# Reading a nanobody interface with an ASCH domain-containing protein

The target is an ASCH domain-containing protein: MERPKLGLIVREPYASLIVDGRKVWEIRRRKTRHRGPLGIVSGGRLIGQADLVGVEGPFSVEELLAHQEKHLAEEAFLRAYAKDEPLYAWVLENAFRYEKPLHVPRRPGRVMFVDLSEVRW

The starting nanobody, numbered sequentially rather than by an antibody scheme: QLQLVESGGGLVQPGGSLRLSCEASGFIVSKSIIYWYRQAPGKQRELVAFITSSGLTNYADSVKGRFTISRDNAKNTVYLQMNSLRPEDTAIYYCAKIWVRDDNYGDYWGKGTPVTVSS

Here is the predicted structure of the unmutated complex.
Amino acid sequence: MERPKLGLIVREPYASLIVDGRKVWEIRRRKTRHRGPLGIVSGGRLIGQADLVGVEGPFSVEELLAHQEKHLAEEAFLRAYAKDEPLYAWVLENAFRYEKPLHVPRRPGRVMFVDLSEVRW
Amino acid sequence: QLQLVESGGGLVQPGGSLRLSCEASGFIVSKSIIYWYRQAPGKQRELVAFITSSGLTNYADSVKGRFTISRDNAKNTVYLQMNSLRPEDTAIYYCAKIWVRDDNYGDYWGKGTPVTVSS
């Protein structure tokens, strides 16, 4: 698998659900143009990766409830997150967990993406 | 206020069966995603199965075909039927409701019910 240059910050337990292949849709308020390898970062650790292969949407909350097995988000979360705006599913494939998590240097602020160019592999 | 109470664990011989129950209070299981996890001594907590609000189910490969998750909405209870038990299934079993909002998350775990599979 190609090493990712870009990481997505995801909280546990959802980061583990992604790298273990149990969560295949990441629900966001915005589209992304990124495609290909995406590192999964949680708690300052790069725990694995997946391929971002597409973006589905726009979705209403009602439409997303029909796909709950893919994203694992409950209705109450989706409604609070969406605030009556449409949502998008970032579609992930080929997820795997690394044998040893890698340290990711801290970045100031709250960011969704992190640059992995300085990770010591 | 939110509670999950597991029951039904015990000691069983290999090849035996147990049915675990997870009774919820303070929320409606039919509007939730309910997870069963297990943790063996010295191991990380492992996702075993989940059931979505629409009733779709998912299983870890290690238990597929042997375990069945189900729910009874009238009793606000989720079950894990465990058949063909193996020594490797020995663990404390937890039910959980996992929920994330903004930069925080809420999770609700029971205290667990121990399952021992040995001769």

Every structure and outcome here is a computed prediction, not a laboratory measurement.

## Around the three CDR loops

Q: Does the binder mutation Y59→G sacrifice predicted binding strength?

A: Yes, modelled strength falls. Y59 in CDR2 only grazes target R22, yet with glycine the binder has no reliable placement. So light a contact explains little; glycine may loosen the backbone.

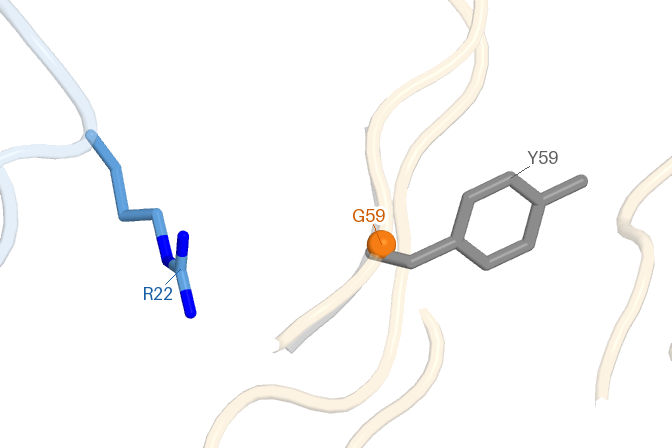
Y59→G near target R22, with the old side chain gray, the new one orange and target residues blue. Here and below, any dashes link polar atoms that lie close in one sampled model; a bond that most other predictions lack is treated as absent in the text.

Q: Is this binder improved by W99→K?

A: It appears not; predicted binding worsens. W99 in CDR3 brushes target Y14, E74 and F77, and the lysine variant cannot be positioned with confidence. The large ring may help shape the loop.

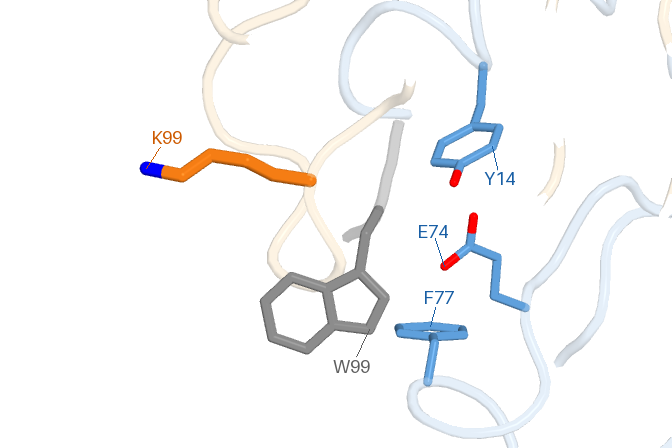
W99→K beside target Y14, E74 and F77.

Q: Where does the I33→R variant land relative to the parent sequence, the best design so far?

A: Far below it in the prediction. I33 in CDR1 nestles against target Q68, L72 and E74, with a backbone hydrogen bond to E74. Arginine leaves no convincing complex, probably because a long, charged side chain fits this snug site poorly.

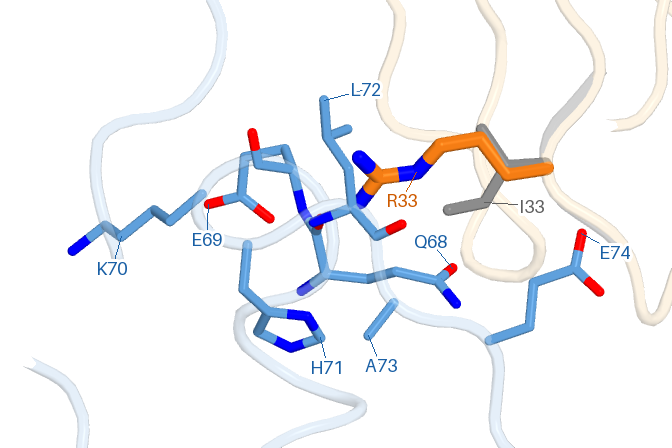
I33→R laid onto the parent's pose, along target Q68 through E74.

Q: What should Y59→M/I98→L/D103→Y/Y105→R do to complex formation?

A: It is predicted to be about the same, so the parent stays. M59 still grazes target R22. L98 keeps target P13 but loses Y14, Y103 gives up salt bridges to target R11 and R110, and R105 loses a faint touch on target E12. Those contacts may be dispensable, or the mutations may offset one another.

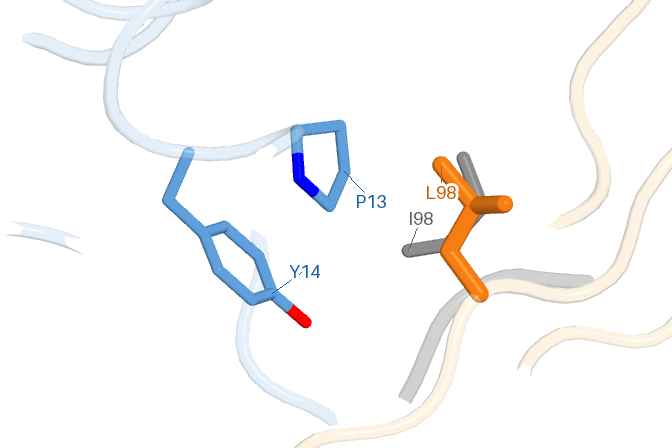
I98→L beside target P13 and Y14.

Q: So if I introduce F50→D, does predicted binding go down?

A: Yes, it is expected to drop sharply. F50 in CDR2 rests against target L72, and with aspartate the binder finds no dependable position. A small, charged group is probably poor cover for a leucine.

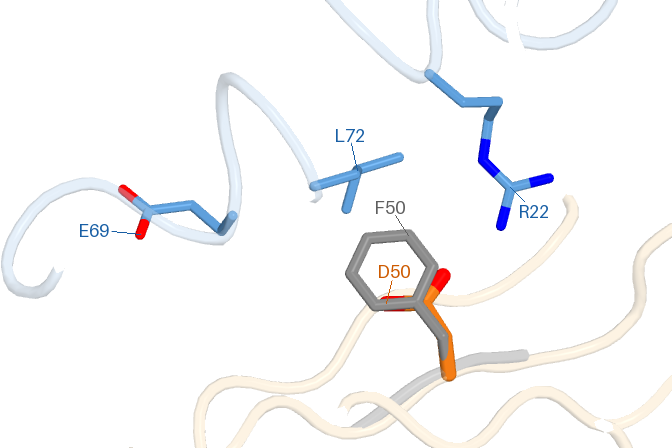
F50→D laid onto the parent's pose, near target R22, E69 and L72.

## CDR3 and the target's P13 and Y14

Q: Does V100→L sacrifice modelled binding strength?

A: Yes, a large loss is predicted. Binder V100 sits against target Y14, whereas the leucine variant has no trustworthy placement. Both residues are hydrophobic, so leucine's extra length or different branching is the likely problem.

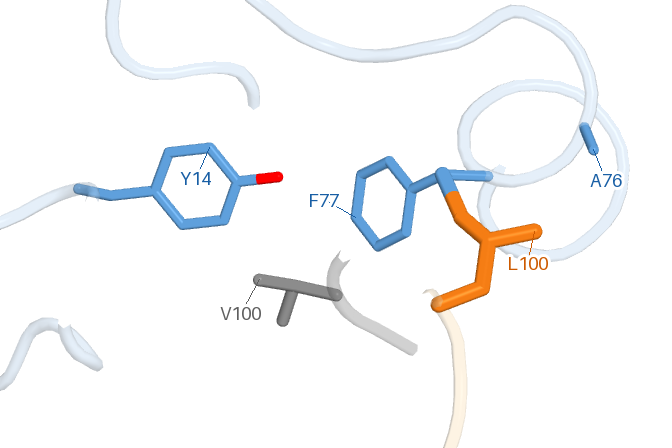
V100→L beside target Y14, A76 and F77.

Q: Is this binder improved by S53→N/V100→F/D103→E/Y105→F?

A: It appears not; computed binding worsens. In the parent, S53 hydrogen-bonds to target Q68, V100 meets Y14, D103 pairs with R11 and R110, and Y105 skims E12. The variant's pose is uncertain. Enlarging V100 is again a suspect, though no mutation is isolated.

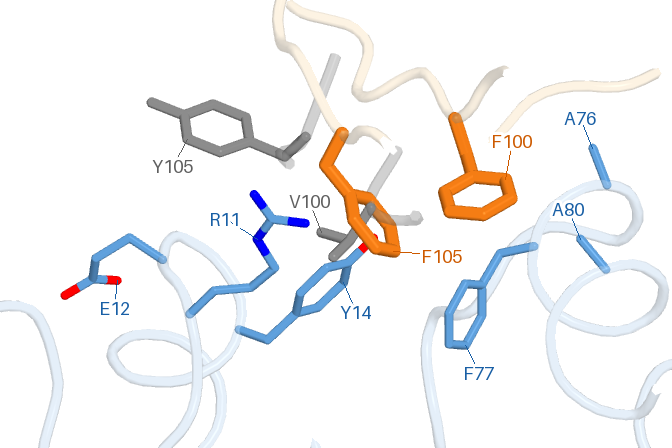
Y105→F and V100→F near target R11, E12, Y14 and F77.

Q: Where does the D107→I variant land relative to the parent sequence?

A: Far above it in the prediction, and it becomes the parent. D107 in CDR3 has no stable target contact, while isoleucine lightly touches target P13. That touch seems too small to explain the gain; removing a charge beside a nonpolar patch, or settling the loop, may contribute.

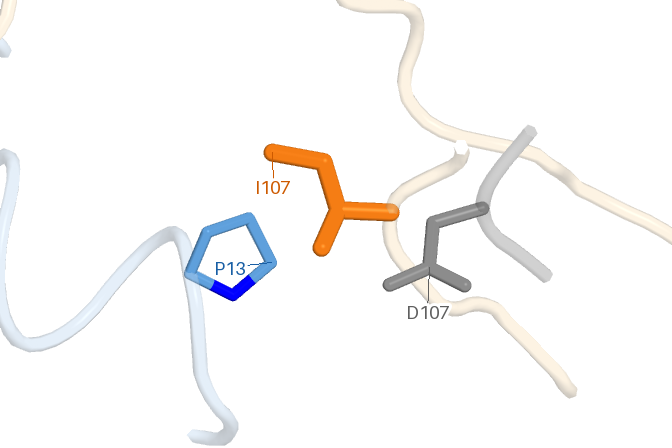
D107→I beside target P13.

Q: What should I98→V do to complex formation?

A: It is predicted to be favoured, and the mutation is carried forward. Valine lies against target P13 and Y14 just as isoleucine does. Elsewhere, binder V100 gains contact with target A76, and binder D103 loses a backbone hydrogen bond to target R11. The smaller side chain may let CDR3 seat better.

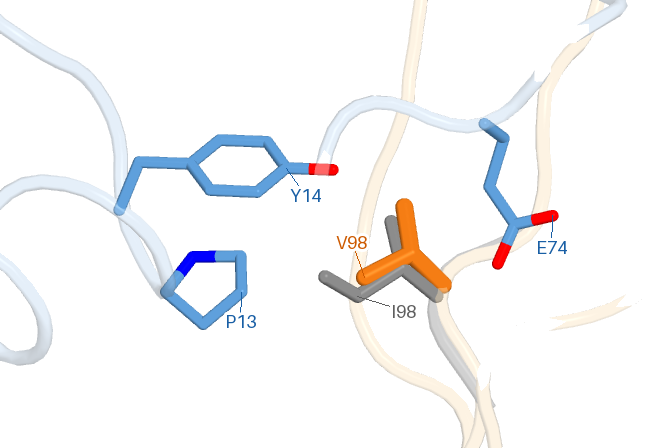
I98→V beside target P13, Y14 and E74.

## CDR2 and the tip of CDR3

Q: So if I introduce V29→F/L56→F/D102→G/D103→S, does predicted binding go down?

A: No, it is expected to go up, and this variant becomes the parent. Binder position 29 still has no lasting contact, F56 leans on target E69 as leucine does, and positions 102 and 103 remain in glancing contact around target A80.

Binder K31 gains a salt bridge to target E75. Meanwhile I33 loses its packing against target E74, and L47 and S53 lose backbone hydrogen bonds to target R22 and Q68, respectively. Shedding negative charge may suit a site rich in glutamate, but no single mutation can take the credit.

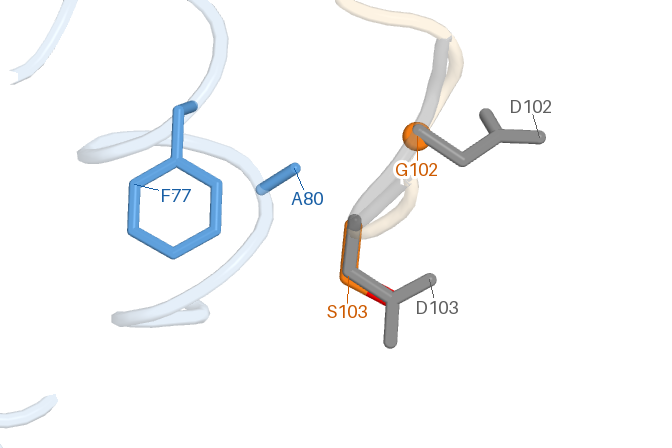
D103→S and D102→G near target F77 and A80.

Q: Does S103→D sacrifice predicted binding strength?

A: No, modelled strength is preserved, and the parent stays. Serine skims target F77 and A80; the restored aspartate presses against A80 and forms a salt bridge with target R29. Since the reversal is neutral, D103→S probably does not drive the previous gain.

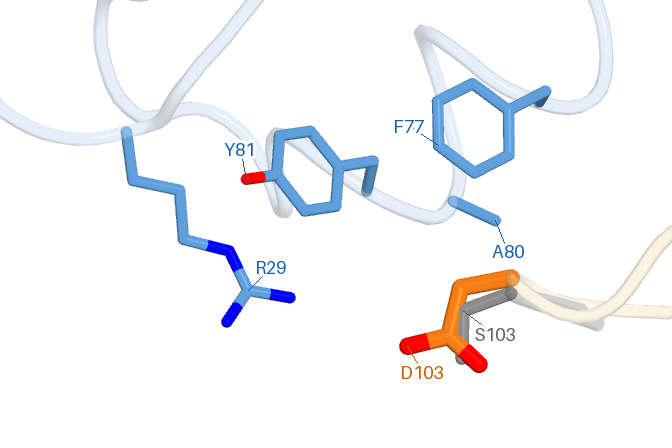
S103→D near target R29, F77, A80 and Y81.

Q: Is this binder improved by Y35→F/F50→M/N58→D/K97→H?

A: It appears not; the prediction hardly changes, and the mutations are not kept. F35 fits more closely against target L17, M50 covers target L72 and adds R22, and D58 turns a hydrogen bond to R22 into a salt bridge. However, H97 gives up lysine's salt bridge to target E74, so gains and losses may cancel. Methionine, unlike aspartate, keeps position 50 hydrophobic.

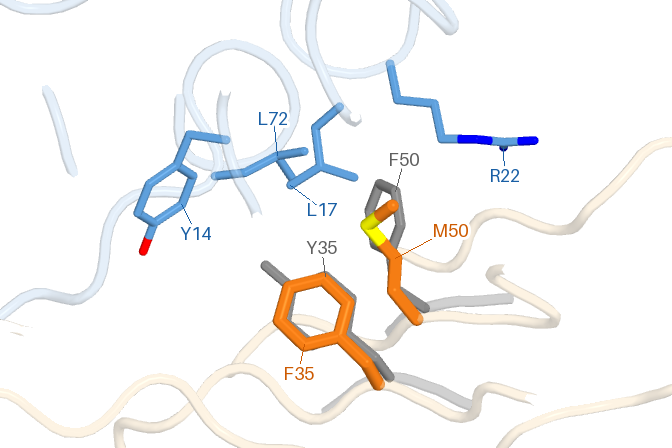
F50→M and Y35→F among target Y14, L17, R22 and L72.

Q: Where does the F56→Y variant land relative to the parent sequence?

A: On par in the prediction, so F56 stays. Either ring rests on target E69, although binder T52 loses its contact there. The added hydroxyl seems to offer no advantage.

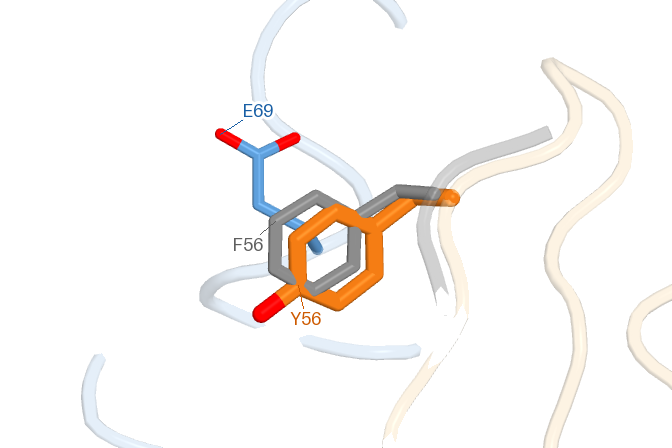
F56→Y beside target E69.

Q: What should T52→I/S53→P/F56→M/N104→D do to complex formation?

A: It is predicted to be essentially unaffected, and the parent is retained. I52 reaches target Q68 as well as E69, P53 trades a hydrogen bond to Q68 for packing, and M56 stays on E69. D104 replaces a hydrogen bond to target R11 with a salt bridge. These positions seem to accept varied chemistry.

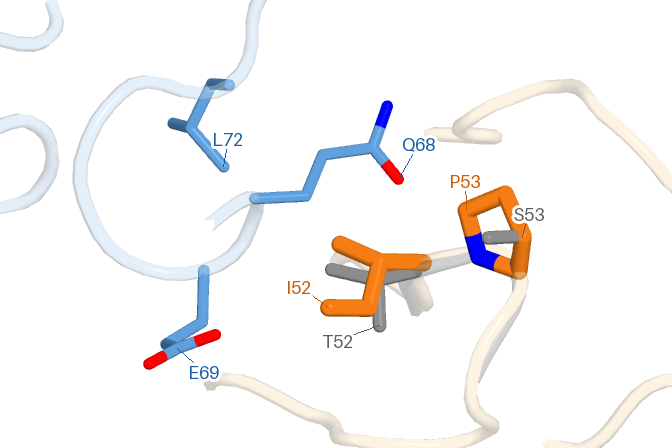
T52→I and S53→P near target Q68, E69 and L72.

Q: So if I introduce S103→L, does predicted binding go down?

A: No, it is expected to hold steady, and serine is kept. Leucine settles against target A80 and Y81, where serine only brushes F77 and A80. Once again, closer contact from this position brings no evident benefit.

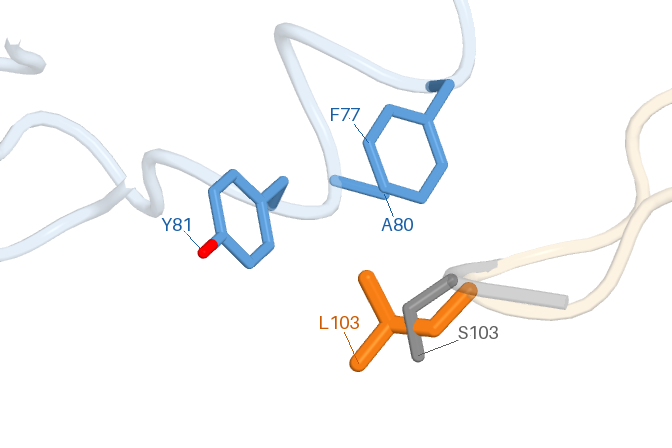
S103→L beside target F77, A80 and Y81.

## The surfaces around target L72 and A76

Q: Does Y35→W/N58→D/G102→A/S103→G sacrifice modelled binding strength?

A: No, predicted strength is preserved, and the parent stands. W35 lies against target L17 and L72, which tyrosine only grazes, and D58 again forms a salt bridge with target R22. Binder positions 102 and 103 lose their faint contacts. Binder I33 gains packing against target E74 as V100 loses it, and T52 leaves target E69. The exchanges may simply balance.

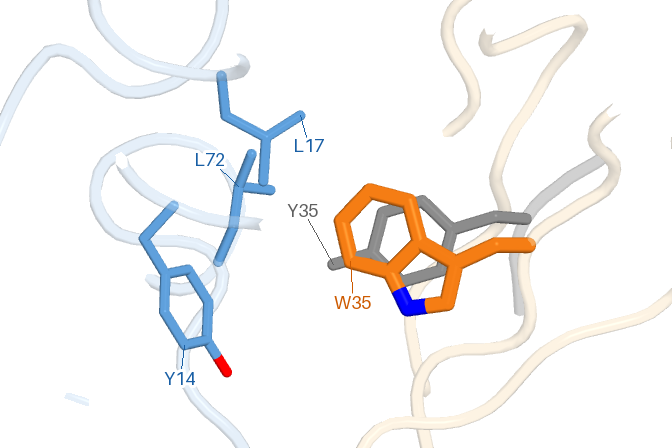
Y35→W beside target Y14, L17 and L72.

Q: Is this binder improved by F50→R/Y59→P/V100→F/G102→K?

A: It appears not; predicted binding worsens. R50 keeps contact with target L72 and adds hydrogen bonds to the backbone of R22 and E69, while P59 retains the backbone bond to R22. F100 keeps target E74 and F77 but loses A76, and K102 only skims target A80. Charge at 50 and bulk at 100 echo earlier losses, but neither is isolated here.

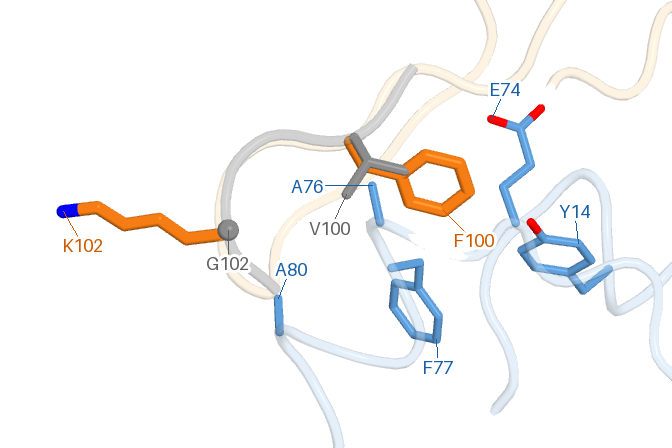
V100→F and G102→K near target E74, A76, F77 and A80.

## The whole interface

The best design overall carries V29→F/L56→F/I98→V/D102→G/D103→S/D107→I. It has a confidently modelled interface and is predicted to bind far better than the start.

Its sequence is: QLQLVESGGGLVQPGGSLRLSCEASGFIFSKSIIYWYRQAPGKQRELVAFITSSGFTNYADSVKGRFTISRDNAKNTVYLQMNSLRPEDTAIYYCAKVWVRGSNYGIYWGKGTPVTVSS

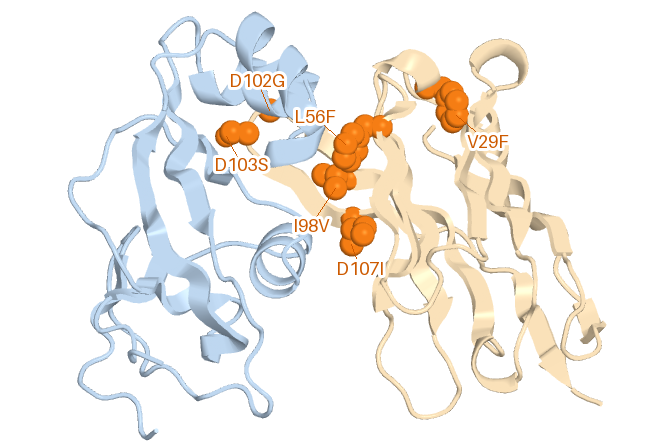
The final complex, with the target pale blue, the binder pale orange and side chains that differ from the start as orange spheres.

The predictions favour a closely fitted hydrophobic core: binder I33 and F50 against target L72, V98 against P13 and Y14, and V100 against E74, A76 and F77. Isoleucine in place of aspartate at binder position 107, beside target P13, gives the largest gain. W99 and Y59 are worth keeping, although methionine at 59, as at 50, is tolerated in combination.

Polar contacts surround this core. Binder K31 and K97 pair with target E75 and E74, S53 bonds to Q68, N58 and Y59 to R22, and N104 and Y105 to R11, though none of these bonds is shown to be essential. Binder positions 35, 52, 56, 58 and 103 accept substitutions, but extra contacts there bring no clear predicted reward.

The predictions argue against charge at binder positions 33, 50 and 99, aspartate at 107, glycine at 59, and side chains larger than valine at 100.